# Fitting a minibinder to a Ureaplasma CinA family protein

The surface under this 64-residue minibinder spanned several strands and the helices beside them, a mostly hydrophobic patch edged with lysines. It belonged to a CinA family protein from Ureaplasma, possibly just one domain of it.

Target sequence: MVKKIKEYFESHKLTLSTCESATCGALASMLAEEAGISSFYKGGIVSYAKETKINLVGVDLKIIEDKGTISAETAKELARKTNQLLNTHVCLSVTGNAGPSGDENKEVGLFYVGVAVNDFCFAKEMQISDKGRLKNRIEMAFDALAYLSKILEK

Starting binder: GAYEEMKEFMEDLMERLAKALIDLLAESGLSKEERRRRAKELAKEFQEAFEEYLEEEEREERRN

In silico complex, binder last:
Amino acid sequence: MVKKIKEYFESHKLTLSTCESATCGALASMLAEEAGISSFYKGGIVSYAKETKINLVGVDLKIIEDKGTISAETAKELARKTNQLLNTHVCLSVTGNAGPSGDENKEVGLFYVGVAVNDFCFAKEMQISDKGRLKNRIEMAFDALAYLSKILEK
Amino acid sequence: GAYEEMKEFMEDLMERLAKALIDLLAESGLSKEERRRRAKELAKEFQEAFEEYLEEEEREERRN
């Protein structure tokens, strides 16, 4: 999976960034398991706190007030803004609820994967079964990368 | 239902547009201006596909 993403980005001279919330570094760490990712992966932002999403990443406060931090709208903006900040072609973002209890009245295991290609962005809602906070973070990271791999195969 | 079908259609459309834009960025030999023009054309094609989907949904609703 990561090897295929690496091969595609390297051969096409494309760059990738990430912006994580609930996965809290697991997405970047999973990418880093493949050797030589510095050729295409420029890094990421761990935007865990609401204030970091607003003040560092630049997500509009009104989006968070209206839709919450766990939403398609926030995931889209996390990806779009991080893509701009790191000057990358593609950014993958994750925001969701890894548990142990629901945040913002959301089910444990609900998350959104944001995808930005330059300024074009969208998000996909996903759900995993609750396997405990640590495993949930890893599964969310895996599912986000699998989603990018699916898009590259379209 | 109809809502879920529309959601799946929109998701597939966004995924295909994302891939088309990624392929465009990967294409060598294009000027920045030509790349921007093609991106706008792709976006227009995908918008038209969505509008056709909505028109077909309206026709089906009238039959029911």
């Amino acid at each position: 999976m990561v090897k295929k993403i690496k091969e595609y980005f390297e051969s096409h001279k494309l760059t990738l960034s990430t912006c994580e919330s609930a996965t809290c570094g697991a997405l970047a760490s999973m990418l880093a398991e493949e050797a030589g990712i510095s050729s295409f992966y420029k890094g990421g932002i761990v935007s865990y706190a609401k204030e970091t999403k607003i003040n560092l990443v630049g997500v509009d406060l009104k989006i968070i007030e209206d839709k919450g931090t766990i939403s398609a709208e926030t995931a889209k903006e996390l990806a779009r803004k991080t893509n701009q900040l790191l000057n990358t072609h593609v950014c993958l973002s994750v925001t969701g609820n890894a548990g142990p209890s629901g945040d913002e009245n959301k089910e444990v295991g609900l998350f959104y994967v944001g995808v930005a290609v330059n300024d074009f962005c969208f998000a996909k809602e996903m759900q995993i079964s609750d396997k405990g906070r640590l495993k949930n973070r890893i599964e969310m990271a895996f599912d986000a990368l699998a989603y990018l791999s699916k898009i590259l195969e379209k | 239902g109809a809502y879920e079908e529309m959601k799946e259609f929109m998701e597939d459309l966004m995924e295909r547009l994302a891939k088309a834009l990624i392929d465009l960025l990967a294409e060598s030999g294009l000027s920045k201006e030509e790349r921007r023009r093609r991106a706008k054309e792709l976006a227009k094609e995908f918008q038209e596909a969505f509008e056709e989907y909505l028109e077909e949904e309206e026709r089906e609703e009238r039959r029911n």

All structures and outcomes here were computed, and experiments would be needed to confirm any effect on binding. Each mutant carried changes to the binder and was compared with the parent sequence, the best design up to that point.

## The first helix and the target's lysines

E15V/A18G/D23W ranked far lower than the starting binder. It gave no reliable pose, so the cause was unclear. In the parent sequence, binder Glu15 had formed salt bridges with target Lys150 and Lys154 and a hydrogen bond with Tyr147, none of which valine could supply.

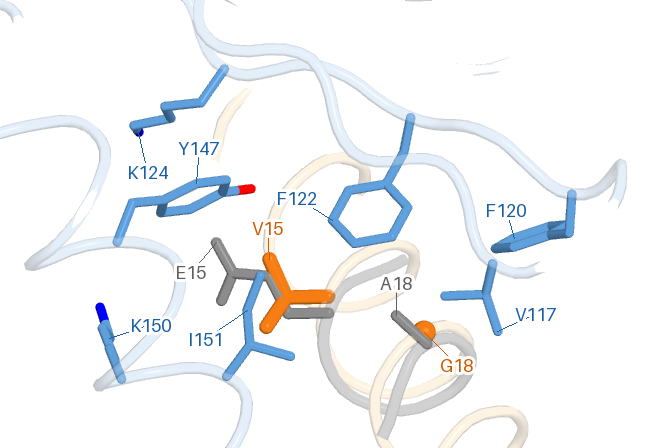
E15V and A18G are shown near target Phe122, Tyr147 and Lys150, with old side chains gray, new ones orange and target residues blue. Each close-up shows one of several predicted models, with close polar atoms joined by dashes; a bond that most other predictions lack is treated as absent in the text.

G1S/Y3R/E11D came out behind in the prediction. Binder positions 1 and 3 had no lasting target contact before or after, and the shorter Asp11 kept the salt bridge to target Lys124. The contacts did not explain the drop.

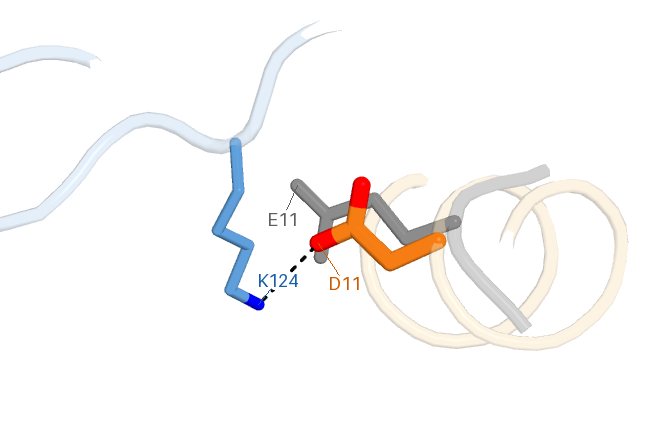
E11D is shown beside target Lys124.

E15M/A18K ranked much lower. Binder Met15 still lay against the target's lysines but lacked their salt bridges. Binder Lys18 hydrogen-bonded to target Tyr147, while Met14 and Leu17 lost their packing against the target's phenylalanines. Trading an acid for a base probably suited this positive edge poorly.

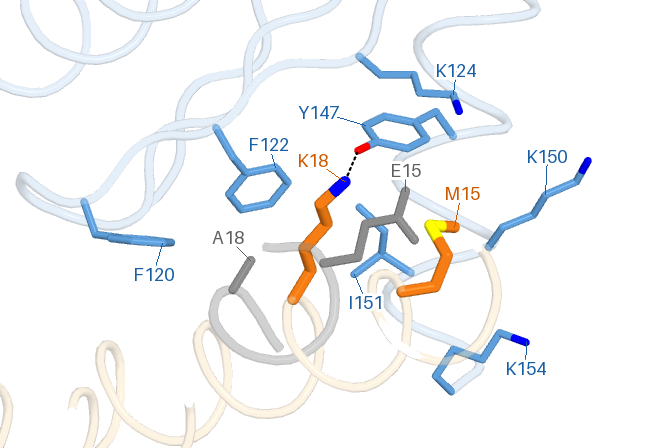
E15M and A18K appear with target Phe122, Tyr147, Lys150 and Lys154.

## Along the hydrophobic patch

L17S/K19L/I22M ranked lower. Binder Ser17 still touched target Phe120, Leu19 exchanged target Ile151 for Tyr8, and Met22 added target Leu14 to its neighbours. Packing grew overall, leaving no obvious explanation.

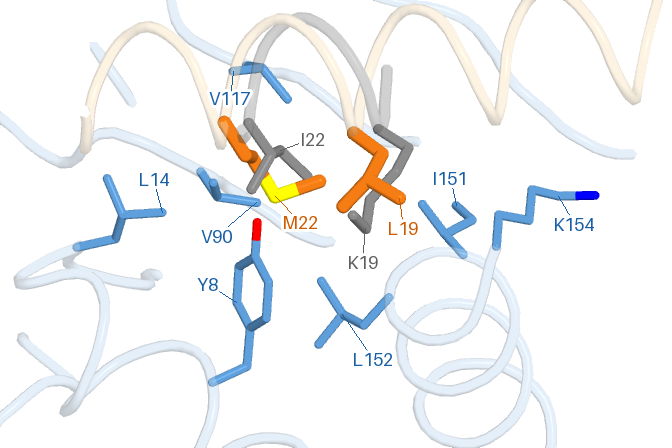
I22M and K19L appear among target Tyr8, Leu14, Val90 and Leu152.

L17I/L21M fell far behind in the prediction. Both binder leucines had rested on target Phe120. The replacements were hydrophobic too, but no dependable pose emerged to show what had gone amiss.

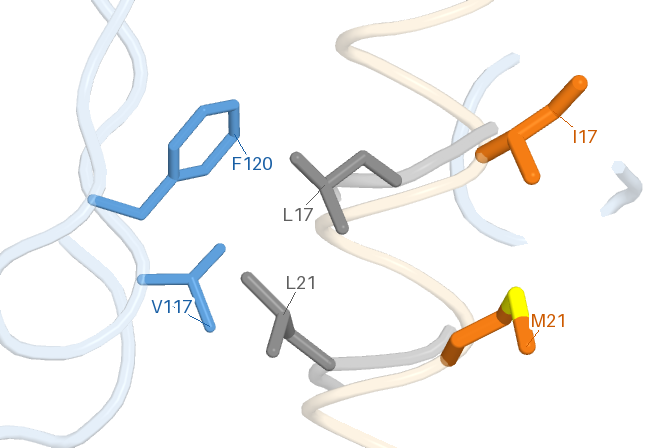
L17I and L21M, laid onto the parent's pose, are shown with target Val117 and Phe120.

## Around the target's Tyr147 and Lys154

E15D/L17A ranked far lower. Binder Asp15 kept the negative charge and the hydrogen bond to target Tyr147, yet lost both salt bridges, suggesting that reach mattered as well as charge. Binder Ala17 only grazed target Phe120.

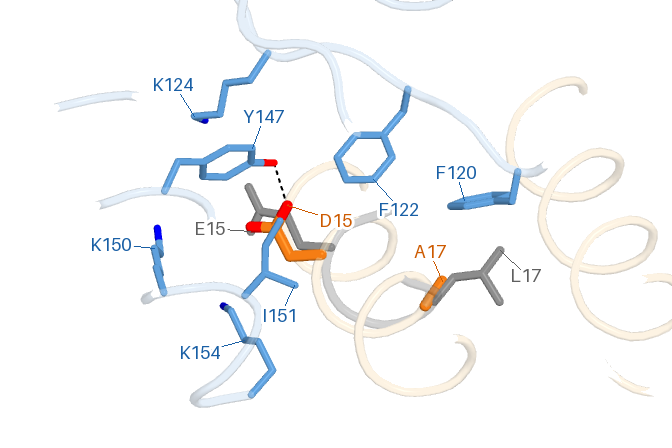
E15D and L17A appear with target Phe120, Tyr147, Lys150 and Lys154.

E15Q/L17F/D23G also came out far behind. Binder Gln15 had glutamate's length without its charge, and hydrogen-bonded to target Lys154 in place of the salt bridges. Binder Phe17 stayed on target Phe120, while Gly23 gave up the hydrogen bond to target Tyr8.

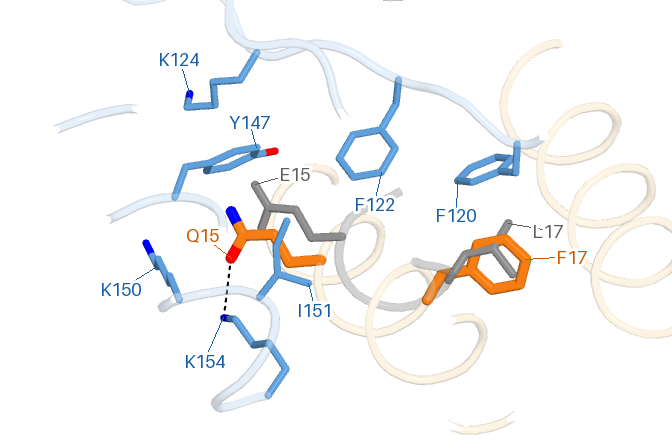
E15Q and L17F are shown near target Phe120, Lys150 and Lys154.

With M14W/E15Y, the design ranked much lower. Binder Trp14 left target Phe120 and gained a hydrogen bond to Tyr147. Binder Tyr15 packed against the target's lysines, but an aromatic ring apparently made a poor substitute for charge pairing.

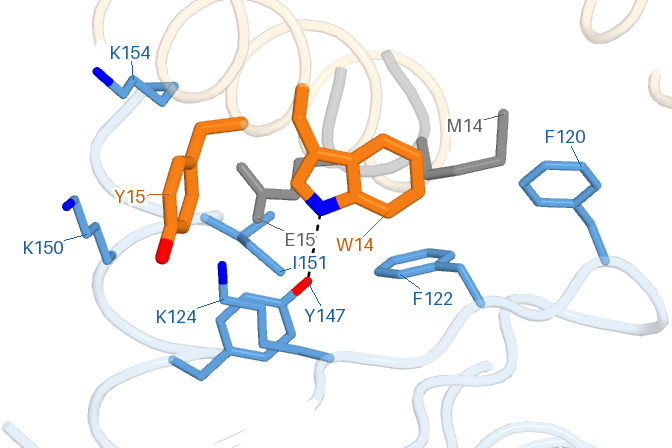
E15Y and M14W appear with target Phe122, Tyr147, Lys150 and Lys154.

D12N/E15P ranked far lower, with no trustworthy pose. It removed the binder acids that had paired with target Lys154, and proline may also have disrupted the first helix.

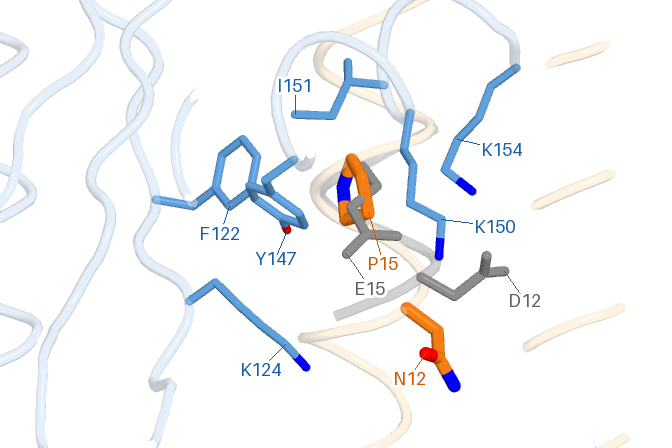
E15P and D12N are shown near target Tyr147, Lys150 and Lys154.

## The far end of the first helix

K19N/L21W came out far behind, and its placement was uncertain. Binder Lys19 had stretched across target Ile151, Leu152 and Lys154, and Leu21 had met target Phe120. Asparagine may have been too short, or tryptophan too bulky.

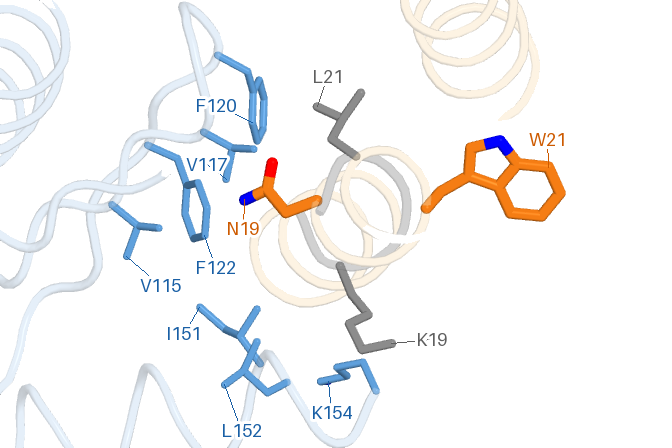
L21W and K19N, laid onto the parent's pose, appear with target Phe120, Ile151 and Leu152.

L21I/L25V/A26R ranked much lower. Binder Ile21 added contact with target Val117, but Val25 moved from target His89 and Asn118 to Leu14, and Arg26 lost alanine's contact with target His12. The new β-branched residues may also have been less comfortable in a helix.

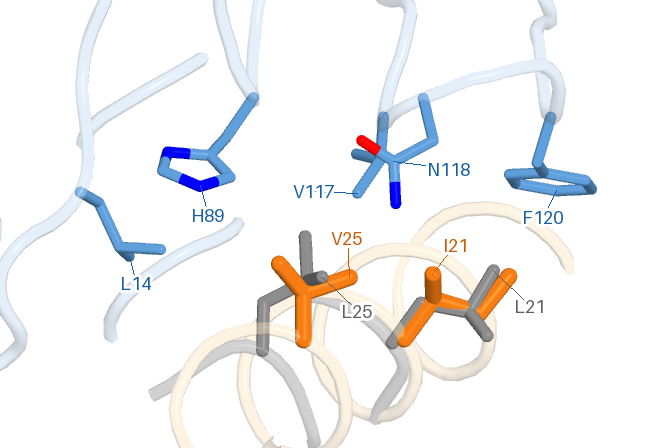
L25V and L21I are shown with target Leu14, His89, Val117 and Asn118.

M14Q/L25A ranked higher and became the parent sequence. Both new side chains merely brushed the target, binder Gln14 at target Phe122 and Ala25 at target Leu14, His89 and Asn118. Elsewhere, binder Leu17 shifted from target Phe120 to Phe122, Ala18 reached target Ile151, and Leu21 met target Val117. The helix may have settled differently, though neither change could be credited alone.

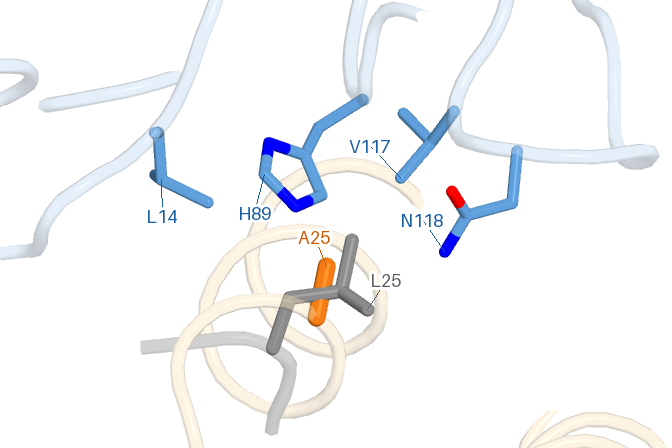
L25A appears beside target Leu14, His89, Val117 and Asn118.

D12Q/A25H came out behind this new parent sequence. Binder Gln12 replaced the salt bridge to target Lys154 with a hydrogen bond. Binder His25 packed against target His89 and hydrogen-bonded to Asn118, but Leu17 slid back to target Phe120 and Ala18 left target Ile151. Lost charge or restored bulk could have been responsible.

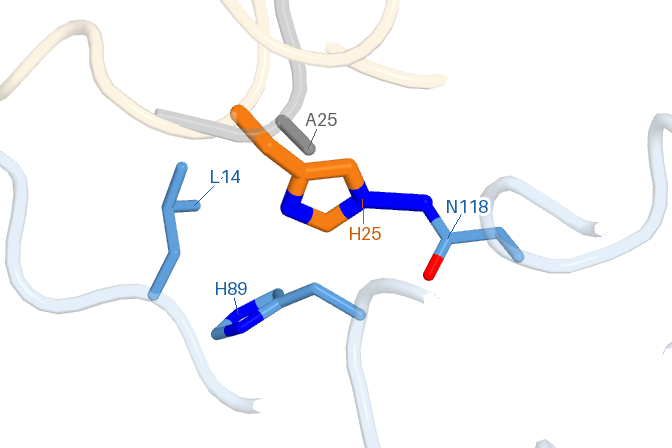
A25H is shown with target Leu14, His89 and Asn118.

## Both helices, from the target's Tyr8 to Phe122

I22M/A39G/A43Y ranked about level. Binder Met22 traded target Leu152 for Val90 and Ile151, staying in hydrophobic surroundings. On the binder's second helix, Gly39 nearly lost touch with target Phe120, while Tyr43 packed against that ring as alanine had.

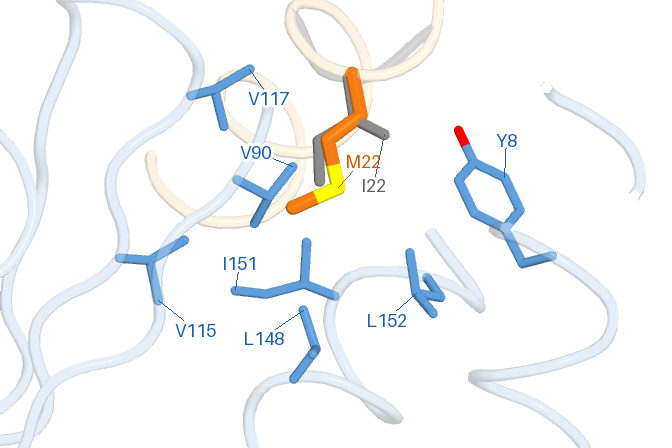
I22M appears among target Tyr8, Val90, Val117, Ile151 and Leu152.

R16M/K19T ranked far lower, even though Met16 removed a positive binder charge from beside target Lys154. The short binder Thr19 hydrogen-bonded to the backbone of target Ile151 but no longer covered Tyr8 or Leu152. Binder Asp12 lost its salt bridge, and Glu15 its hydrogen bond to target Tyr147.

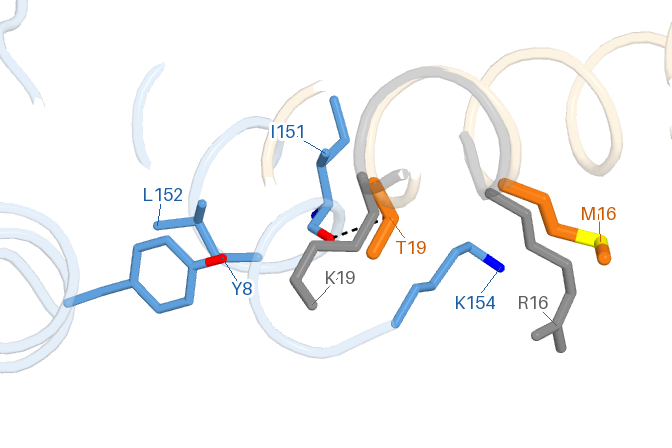
K19T and R16M are shown with target Tyr8, Ile151, Leu152 and Lys154.

K19R/A39M came out roughly even. Binder Arg19 kept all of lysine's packing and added a hydrogen bond to the backbone of target Leu152, consistent with a preference for long, basic side chains there. Binder Met39 extended from target Phe120 to Asn118 without an evident benefit.

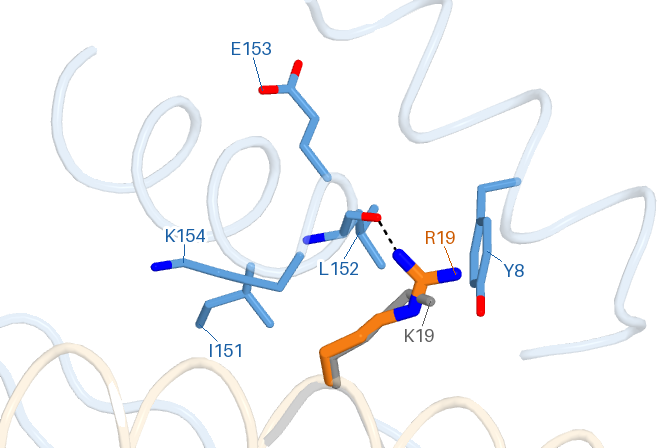
K19R appears beside target Tyr8, Ile151, Leu152 and Lys154.

L17S/A18I/A43Y came out ahead and became the parent sequence. Binder Ser17 stayed against target Phe122, while Ile18 reached beyond target Phe122 and Ile151 to Val115. Binder Tyr43 now lay along target Phe120, Cys121 and Phe122, hydrogen-bonding to the Cys121 backbone. Binder Gln14 gained hydrogen bonds to target Tyr147 and the Ala123 backbone, as Glu15 released Tyr147. L17S and A43Y had each appeared before without a gain, so the advantage plausibly came from Ile18 or the combination.

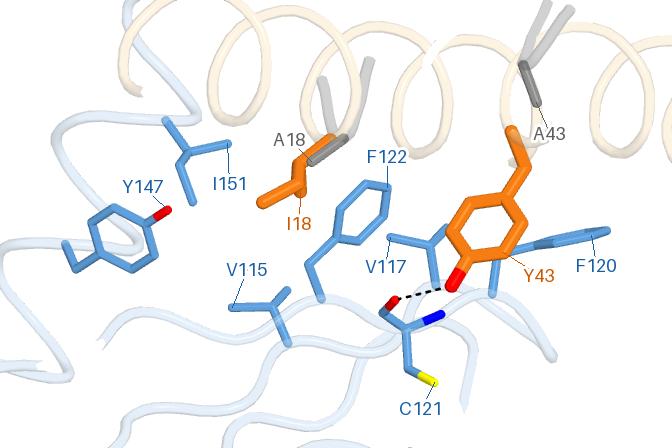
A18I and A43Y are shown with target Val115, Phe120, Cys121, Phe122 and Ile151.

A20G/I22M/D23N ranked about the same and was not kept. Binder position 20 remained clear of the target, Met22 added target Phe9 and Leu14 to its contacts, and Asn23 preserved the hydrogen bond to target Tyr8. That bond seemed not to need a charge.

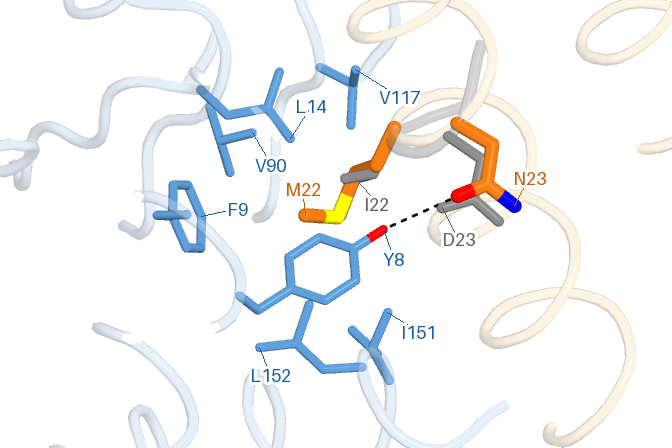
I22M and D23N appear with target Tyr8, Phe9, Leu14 and Val90.

## The whole interface

The best design carried M14Q/L17S/A18I/L25A/A43Y. It ranked higher than the starting binder, with a confidently predicted interface.

Final binder: GAYEEMKEFMEDLQERSIKALIDLAAESGLSKEERRRRAKELYKEFQEAFEEYLEEEEREERRN

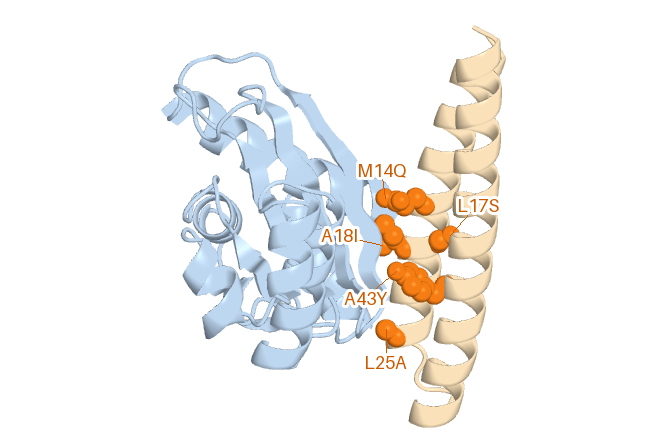
The final complex is shown with the target pale blue, the binder pale orange and the changed side chains as orange spheres.

Because changes always came in groups, the lessons for single positions remained inferences. The predictions favored acids facing the target's lysines: binder Glu11 at Lys124, Asp12 at Lys154, and above all Glu15 at Lys150 and Lys154. Every mutant that replaced Glu15 ranked far lower.

In the centre, they favored hydrophobic binder residues at 18, 21 and 22, covering target Val90, Val115, Val117, Phe122, Ile151 and Leu152. Position 22 accepted isoleucine or methionine, and position 19 suited a long lysine or arginine. Binder Gln14 and Tyr43 combined packing on target Phe122 with hydrogen bonds to the strand's backbone, and Asp23 or Asn23 supplied one to target Tyr8.

The predictions argued against removing or shortening the acids, placing short polar residues at binder position 19, replacing Leu21, or adding bulk at 25 and 26, where alanines sufficed. Extra contacts alone did not reliably lift a design.